Substitutions in a nanobody modelled against a cyanobacterial plasmid stabilization protein

The target is a plasmid stabilization system protein from Cyanophyceae, or possibly one domain of it, and the binder is a 112-residue nanobody.

Target sequence: MAKLIWSFPAKADLDRHYYYLAAHEPSAARKAIKAISKAAKRLASMPYLGAVLEEKSSLRKWPVSFGKYGYVIHYTVTNNAVVIDAVYHGREERSY

Starting nanobody: EVQLVESGGGLVQAGGSLRLSCVASGITSISKDMAWYRQPPGNERDWVATILNGLTFYADSVKGRFTVSRDNAKNTLYLQMNSLEPEDTATYYCWDSKRRIWGQGTLVTVSS

Backbone model:
Amino acid sequence: MAKLIWSFPAKADLDRHYYYLAAHEPSAARKAIKAISKAAKRLASMPYLGAVLEEKSSLRKWPVSFGKYGYVIHYTVTNNAVVIDAVYHGREERSY
Amino acid sequence: EVQLVESGGGLVQAGGSLRLSCVASGITSISKDMAWYRQPPGNERDWVATILNGLTFYADSVKGRFTVSRDNAKNTLYLQMNSLEPEDTATYYCWDSKRRIWGQGTLVTVSS
């Protein structure tokens, strides 16, 4: 099982998603964070589950089912670690 | 190029107050979703406070002592820090979640 590391930007993403949902429904906010955390732990156990996001190597993405649009984890695989780089809401990816 | 510049840090005695500012340049307005983080010496950055489209949220360790606010006319985010304690010693950063940027930080040192 690889070590699970949360980068600062990813932790900031979790804070933002939590407070956005909590402003409307606190129980949904807790459930969303729990779903994202479960998915991240699964990636630590199976680091190569996610699709390659960048051909240069280890940057990958993994979808998290939650609500209508869910979230997407961006992460990097190193020798002994899965580093969570970002967590986007499903609609955020389309704002490009 | 958008840049965030934190200021207002310094040396202050325990029990004192300090007001931090975060000014954005290269844009017409700061994001509606902004936050303050702090990094104590030798430690990771910790969440301090968030302003989310007008609503404010605080870490338990600073509730009742710190107030986050914004001035849209000045394109500035503020952190009012009262009843400062030595444990509040840290470099303070503002964070723009939409643009995924922060500044270089401003050092707050609270002496006993």

The site is mainly helical, running from target Phe8 to Ala23 and including Pro9, Ala12, Asp13, Asp15, Arg16, Tyr19 and Tyr20. Strand residues Asp85, Ala86 and Tyr88 and loop residues Glu92 and Ser95 lie alongside. Every structure and every effect on binding described here comes from computation, not experiment.

Numbering is sequential along each chain and follows no antibody scheme. Substitutions are always in the binder, and each step is compared with the parent sequence, the best design up to that point.

Step 1. In p.Leu52Glu/p.Phe57Ile/p.Ser97Ala, CDR2 residues Leu52 and Phe57 rest against target Tyr20 and Tyr19 respectively, while Ser97 in CDR3 grazes target Arg16. The variant comes out far behind in the prediction and cannot be placed reliably. Putting a charge and a smaller side chain against the tyrosines may spoil their hydrophobic cover.

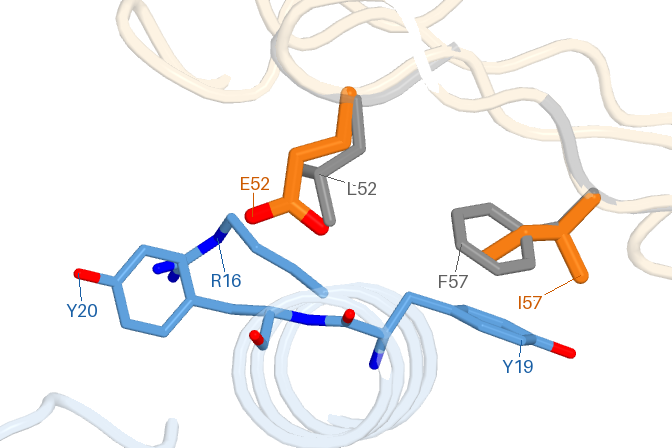
Close-up of p.Leu52Glu/p.Phe57Ile overlaid on the parent's pose near target Arg16, Tyr19 and Tyr20, with old side chains gray, new ones orange and target residues blue. Only one of the repeated predictions is pictured each time, with dashes for its possible hydrogen bonds; only those that persist from model to model count as bonds in the text.

Step 2. The pair p.Leu52Ser/p.Ser97Asp again alters the partner of target Tyr20 and the light contact with target Arg16. Computed binding goes down sharply, and no dependable pose emerges. Aspartate could in principle pair with arginine, but any such gain may be outweighed by losing leucine's nonpolar surface.

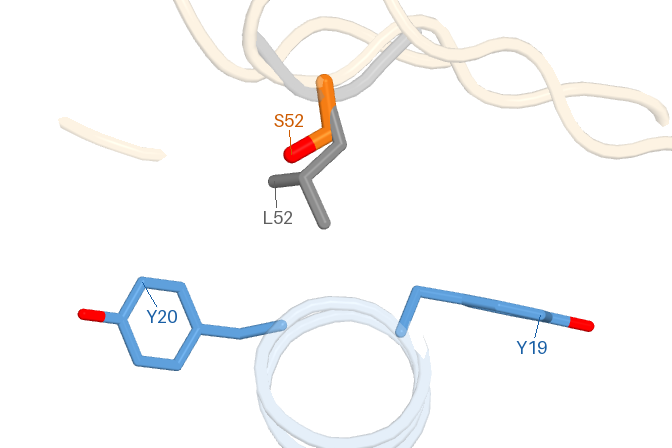
Close-up of p.Leu52Ser overlaid on the parent's pose, with target Tyr19 and Tyr20.

Step 3. With p.Phe57Ile/p.Trp95Val, the binder gives up the ring against target Tyr19 and the CDR3 indole against target Pro9 and Ala12. The modelled interaction gets much weaker, leaving the binder's position uncertain. Shrinking both side chains together probably removes too much contact surface.

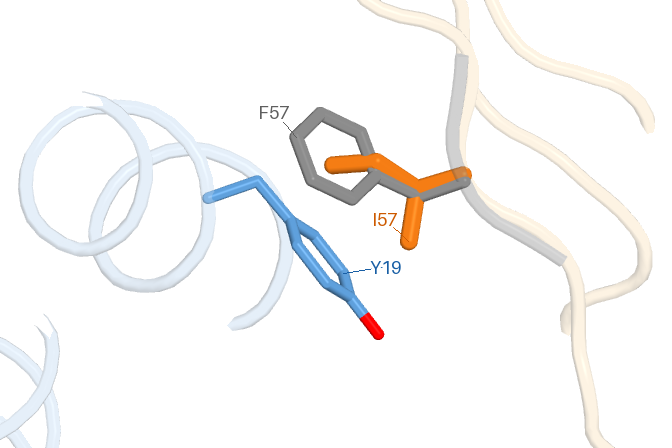
Close-up of p.Phe57Ile overlaid on the parent's pose, with target Tyr19.

Step 4. In p.Leu55Met/p.Ser97Phe, CDR2 residue Leu55 has no consistent partner, and Ser97 only skims target Arg16. The pair is predicted to strengthen binding and becomes the parent sequence. Met55 reaches target Tyr20, while Phe97 lies against target Ala12 and Arg16. A ring suits both alanine's methyl group and arginine's long side chain, although either substitution could supply the gain.

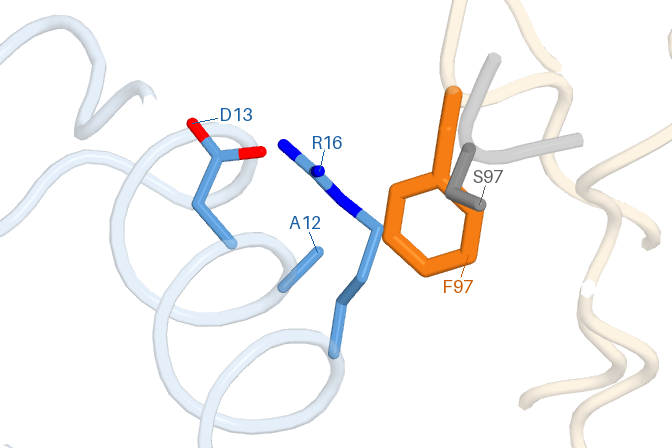
Close-up of p.Ser97Phe with target Ala12, Asp13 and Arg16.

Step 5. Before p.Leu52Met/p.Phe57Leu/p.Lys98Arg, Leu52 contacts target Arg16 and Tyr20, Phe57 contacts target Tyr19 and Ala23, and CDR3 residue Lys98 makes a backbone hydrogen bond to target Ser95. These substitutions are predicted to diminish binding greatly, with no trustworthy pose. Each preserves its chemical class, which suggests that shape matters too.

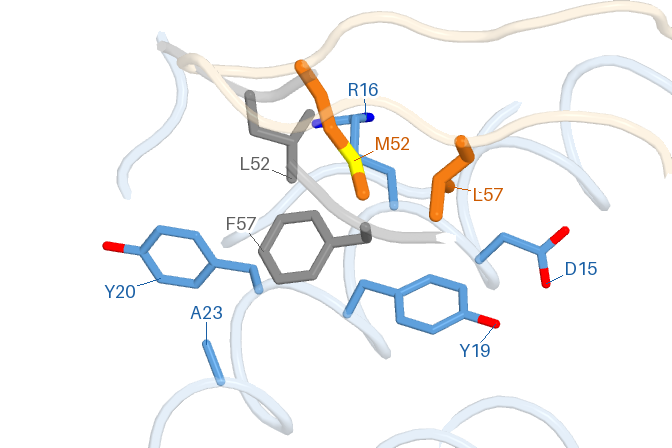
Close-up of p.Leu52Met/p.Phe57Leu with target Arg16, Tyr19, Tyr20 and Ala23.

Step 6. The combination p.Gly54Arg/p.Phe97Ser changes a CDR2 glycine with no regular partner and removes the ring from target Ala12 and Arg16. Computed binding stays about level, and the parent sequence is kept. Arg54 finds no partner and Ser97 just brushes target Arg16. Binder Arg100 leaves target Tyr88 and hydrogen-bonds to the backbone of target Pro9 and Asp85, perhaps compensating. Phe97 therefore appears dispensable in this setting.

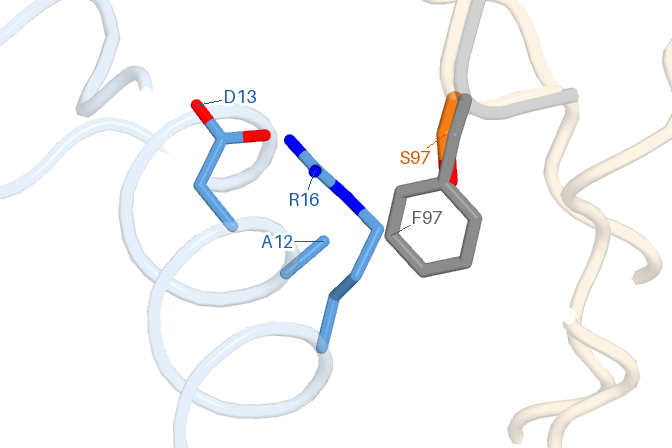
Close-up of p.Phe97Ser with target Ala12, Asp13 and Arg16.

Step 7. In p.Leu52Ile/p.Phe97Leu, both original residues touch target Arg16, with Leu52 also meeting target Tyr20 and Phe97 target Ala12. The modelled interaction gets far weaker, and the complex has no well-defined arrangement. Reshaping both neighbours of the arginine at once may be the difficulty, but their effects cannot be separated.

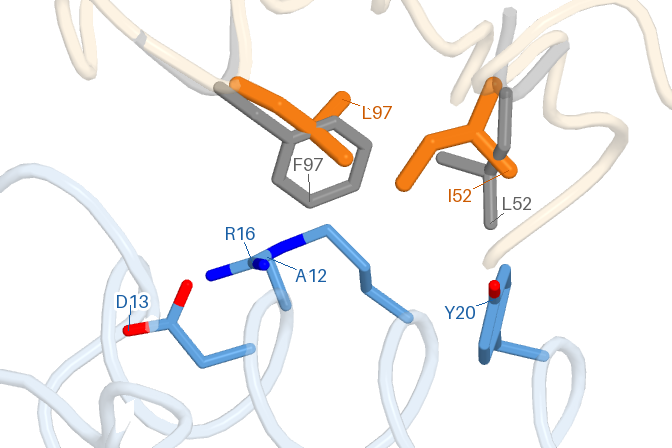
Close-up of p.Leu52Ile/p.Phe97Leu overlaid on the parent's pose, with target Ala12, Arg16 and Tyr20.

Step 8. The set p.Thr28Pro/p.Phe97Ser/p.Lys98Arg replaces a CDR1 threonine without lasting contacts, the ring on target Ala12 and Arg16, and the lysine bonded to target Ser95. It comes out behind in the prediction. Pro28 and Arg98 have no stable partners, Ser97 grazes target Arg16, and binder Tyr37 and Trp95 lose target Phe8. Binder Arg100 shifts from target Tyr88 to Asp85 and Ala86. Since Ser97 is tolerated in step 6, the accompanying substitutions may be responsible.

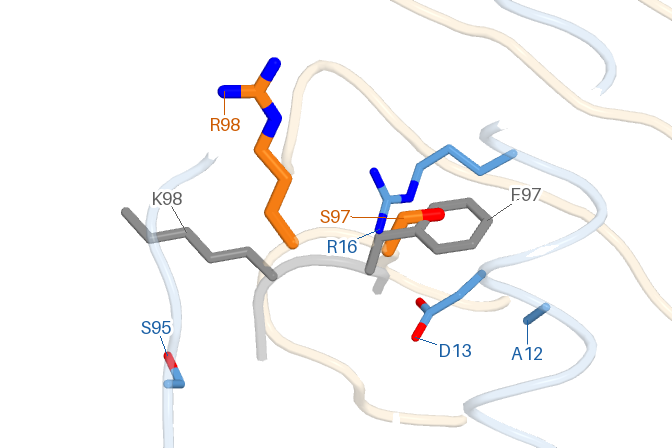
Close-up of p.Phe97Ser/p.Lys98Arg with target Ala12, Arg16 and Ser95.

Step 9. In p.Phe57Ile/p.Arg100Asn, Phe57 covers target Tyr19 and Ala23, while CDR3 residue Arg100 forms a salt bridge with target Asp13, leans on target Tyr88 and sits near the like-charged target Arg16. Computed binding goes down steeply, without a credible pose. Short, neutral asparagine cannot keep the salt bridge, a plausible cost alongside the lost ring.

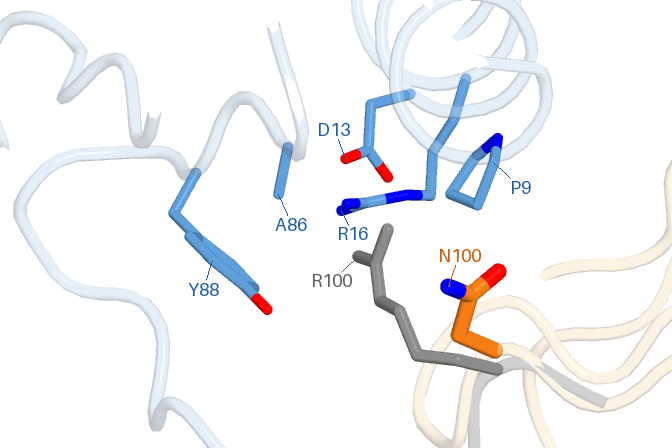
Close-up of p.Arg100Asn overlaid on the parent's pose, with target Asp13, Arg16 and Tyr88.

Step 10. The substitutions p.Leu52Gly/p.Phe97Ile/p.Lys98Phe affect both hydrophobic neighbours of target Arg16 and the residue bonded to target Ser95. The variant falls far behind in the prediction, and its placement is unresolved. Glycine offers no side chain to target Arg16 or Tyr20, which probably contributes.

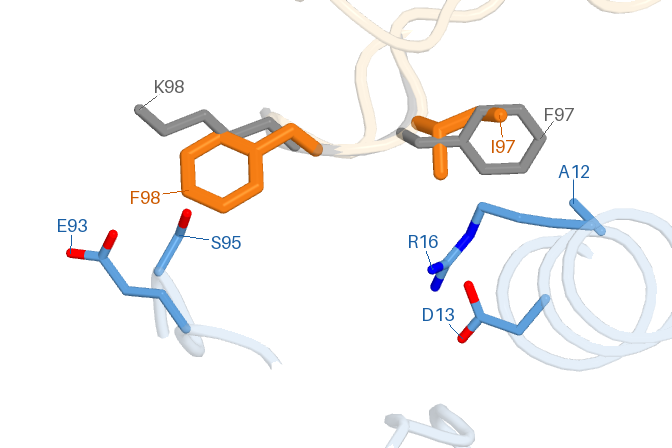
Close-up of p.Phe97Ile/p.Lys98Phe overlaid on the parent's pose, with target Ala12, Arg16 and Ser95.

Step 11. With p.Leu52Met/p.Phe57Ile/p.Lys98Arg, the changes fall on the contacts with target Arg16 and Tyr20, Tyr19 and Ala23, and Ser95 respectively. The set is predicted to weaken binding. Met52 keeps target Arg16 but trades Tyr20 for Tyr19, Ile57 retains only target Tyr19, and binder Trp95 loses target Phe8 and Ala12. Arg98 keeps the backbone bond and pairs with target Glu93, while binder Asp33 pairs with target Arg16. These salt bridges apparently cannot repay the lost packing. Only position 57 differs from step 5, so isoleucine fares better there than leucine in this background.

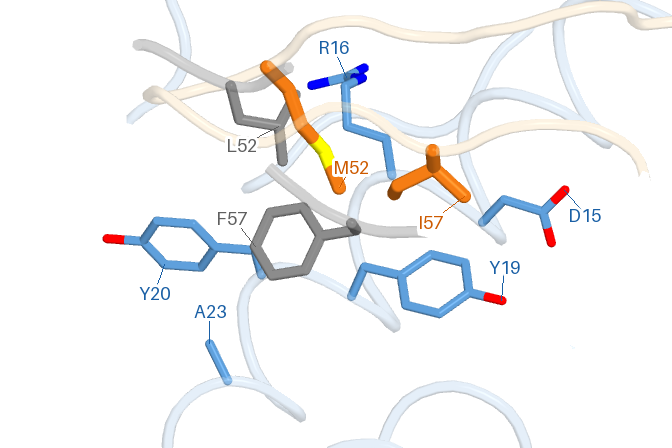
Close-up of p.Leu52Met/p.Phe57Ile with target Arg16, Tyr19, Tyr20 and Ala23.

Step 12. In p.Leu52Ile/p.Asn53Asp/p.Lys98Gly, Leu52 adjoins target Arg16 and Tyr20, CDR2 residue Asn53 has no persistent contact, and Lys98 bonds to target Ser95. Computed binding goes up, making this the parent sequence. Ile52 keeps both partners, while Asp53 and Gly98 have no regular ones. Binder Asp33 in CDR1 gains a salt bridge to target Arg16, although binder Tyr37 loses its hydrogen bond to target Asp15 and Trp95 loses target Phe8 and Ala12. The bridge may help when, unlike in step 11, the tyrosine contacts are preserved.

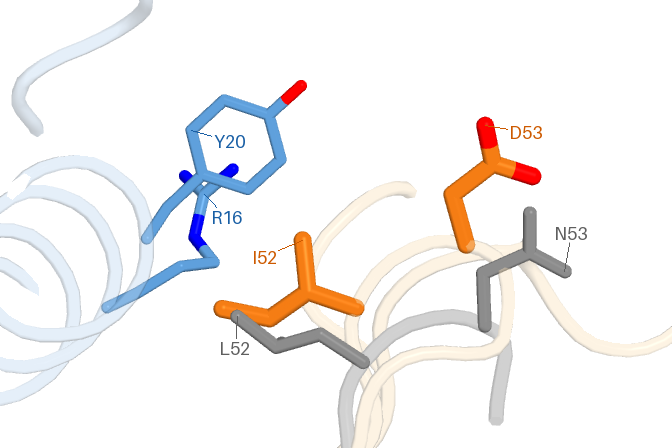
Close-up of p.Leu52Ile/p.Asn53Asp with target Arg16 and Tyr20.

Step 13. The pair p.Ile52Phe/p.Phe57Ala enlarges the residue against target Arg16 and Tyr20 and trims the one against target Tyr19 and Ala23. The modelled interaction is essentially unchanged, so the parent sequence stays. Phe52 spans target Arg16, Tyr19 and Tyr20, and Ala57 still meets target Tyr19. Binder Met55 picks up target Ala23, while Arg100 loses a hydrogen bond to target Tyr88. A ring at 52 seems able to stand in for the ring at 57.

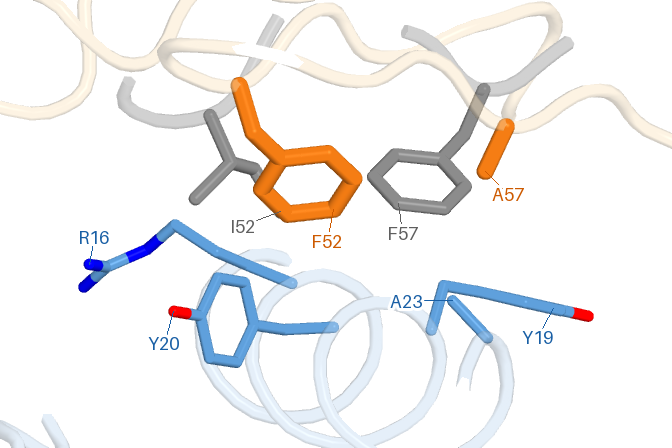
Close-up of p.Ile52Phe/p.Phe57Ala with target Arg16, Tyr19, Tyr20 and Ala23.

Step 14. Before p.Asp33Glu/p.Trp95Ile/p.Phe97Gln, Asp33 pairs with target Arg16 close to the like-charged target Glu92, Trp95 touches target Pro9, and Phe97 covers target Ala12 and Arg16. The set is predicted to diminish binding severely, and no convincing pose is found. A longer acid may misalign the salt bridge just as both CDR3 rings disappear.

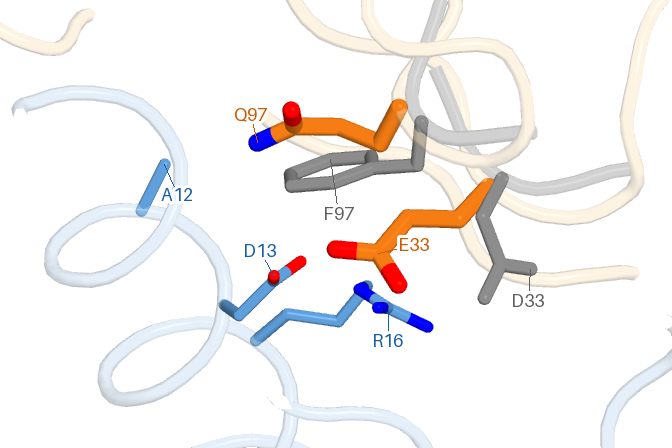
Close-up of p.Asp33Glu/p.Phe97Gln overlaid on the parent's pose, with target Ala12, Asp13 and Arg16.

Step 15. In p.Asp33Ser/p.Phe57Val, the binder loses the acid paired with target Arg16 and the ring over target Tyr19 and Ala23. The modelled interaction gets much weaker. Ser33 merely brushes target Arg16, and Val57 reaches only target Tyr19. Losing charge pairing and aromatic cover together, with no replacement ring at 52, is a likely cause.

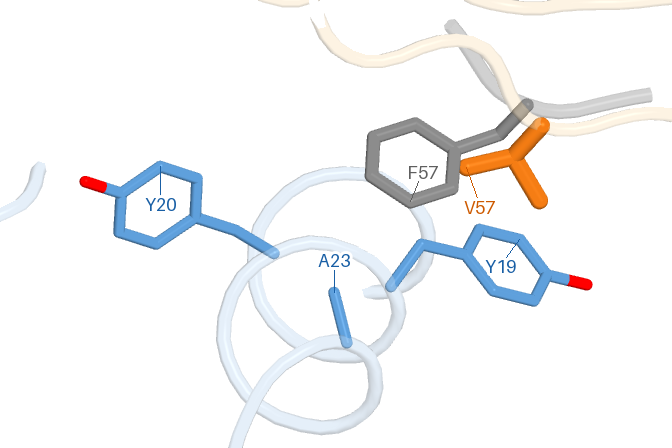
Close-up of p.Phe57Val with target Tyr19, Tyr20 and Ala23.

Step 16. The set p.Ile52Leu/p.Trp95Tyr/p.Phe97Trp alters the contacts with target Arg16 and Tyr20, Pro9, and Ala12 and Arg16 respectively. Computed binding goes down heavily, and the pose becomes unreliable. Leucine serves at 52 in earlier parents, so suspicion falls on the CDR3 rings, where tryptophan at 97 may be too bulky.

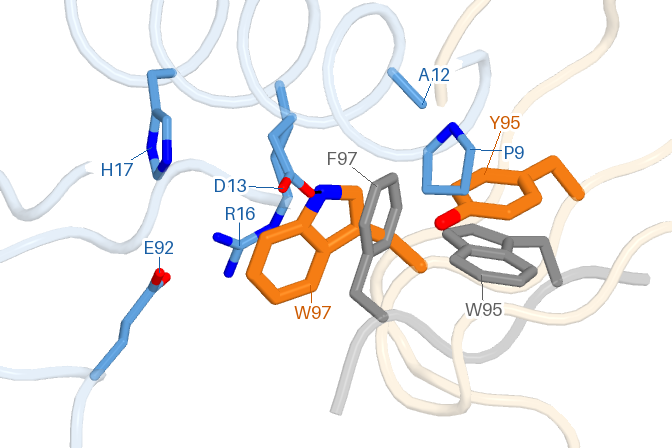
Close-up of p.Trp95Tyr/p.Phe97Trp with target Pro9, Ala12, Asp13 and Arg16.

Step 17. In p.Ile52Gly/p.Gly54Asp/p.Met55Ser, Ile52 contacts target Arg16 and Tyr20, Gly54 has no regular partner, and Met55 contacts target Tyr20 and His24. The variant comes out far behind in the prediction. Gly52 and Ser55 only skim target Tyr20, and Asp54 engages nothing consistently. Binder Asp33 now touches and hydrogen-bonds to that tyrosine, apparently a poor replacement for hydrophobic cover.

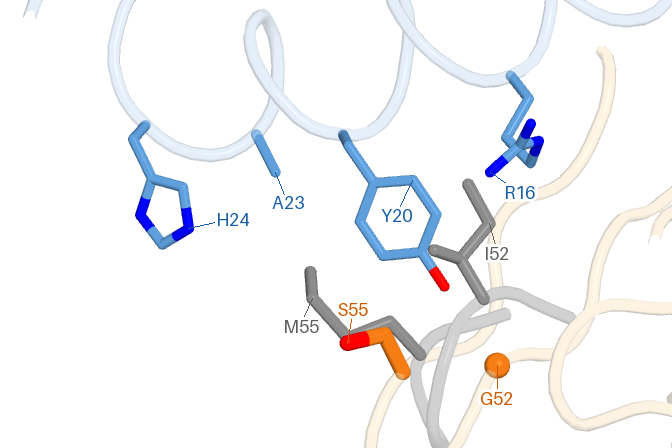
Close-up of p.Ile52Gly/p.Met55Ser with target Arg16, Tyr20, Ala23 and His24.

Step 18. The pair p.Asp33Gly/p.Phe57Lys removes the salt bridge to target Arg16 and puts a charge where a ring meets target Tyr19 and Ala23. It is predicted to weaken binding greatly. The binder adopts a different pose, with Gly33 grazing target Leu59 and Lys57 lying against target Tyr88 and pairing with target Asp13. The move suggests that the original residues help hold the binder's orientation.

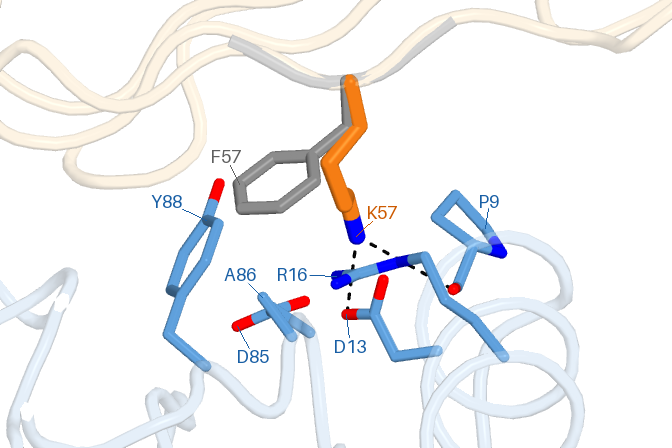
Close-up of p.Phe57Lys, with the parent overlaid on the variant's pose, showing target Asp13, Arg16 and Tyr88.

Step 19. In p.Met55Leu/p.Trp95Leu/p.Arg99His, Met55 touches target Tyr20 and His24, Trp95 touches target Pro9, and CDR3 residue Arg99 has no lasting partner. The set is predicted to boost binding and is carried forward. Leu55 only grazes target Tyr20, Leu95 keeps target Pro9, and His99 stays unengaged. Binder Tyr37 gains contact with target Ala12 and regains its hydrogen bond to target Asp15, while Arg100 leaves target Tyr88 for the backbone of target Asp85. A smaller residue at 95 may let the framework settle closer, though valine and isoleucine there belong to unfavorable combinations and no variant isolates leucine.

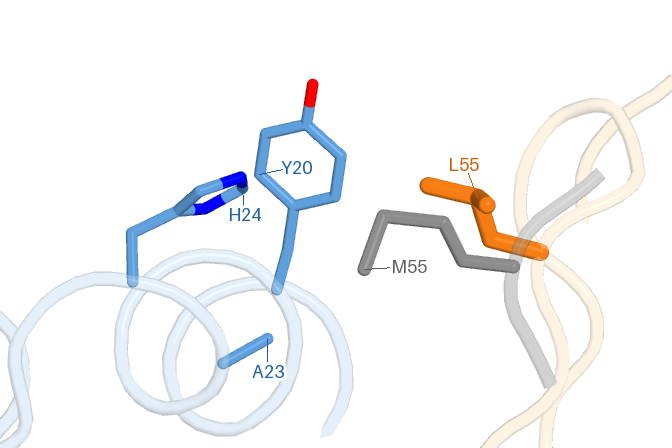
Close-up of p.Met55Leu with target Tyr20, Ala23 and His24.

The best design overall is that of step 19, which differs from the start by p.Leu52Ile/p.Asn53Asp/p.Trp95Leu/p.Ser97Phe/p.Lys98Gly/p.Arg99His. It comes out far ahead of the start in the prediction, although its modelled interface is only moderately confident.

Final sequence: EVQLVESGGGLVQAGGSLRLSCVASGITSISKDMAWYRQPPGNERDWVATIIDGLTFYADSVKGRFTVSRDNAKNTLYLQMNSLEPEDTATYYCLDFGHRIWGQGTLVTVSS

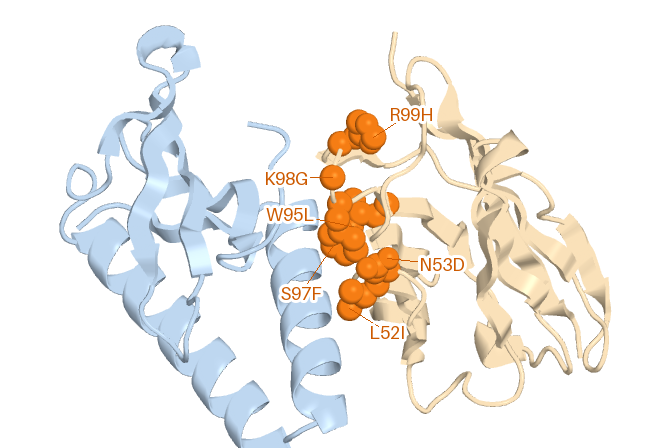
The whole final complex, with the target pale blue, the binder pale orange and side chains that differ from the start as orange spheres.

The predictions favor continuous hydrophobic cover along the target's helix. At one end, binder framework residues Tyr37, Arg45 and Trp102 surround target Phe8, with Tyr37 also bonding to target Asp15 and Leu95 meeting target Pro9. In the middle, binder Phe97 covers target Ala12, Asp13 and Arg16, although serine is tolerated there in one setting. At the other end, target Tyr19 and Tyr20 are served by binder Trp47, a substantial nonpolar residue at 52 and a ring at either 57 or 52. Charge pairing completes the interface, with binder Asp33 facing target Arg16 and binder Arg100 facing target Asp13.

The predictions disfavor combinations that put glycine or a polar residue at 52, remove the ring at 57 without replacement, disturb either salt bridge, or exchange both CDR3 rings at once. Because every step combines substitutions, these preferences are firmer for groups of contacts than for any single residue.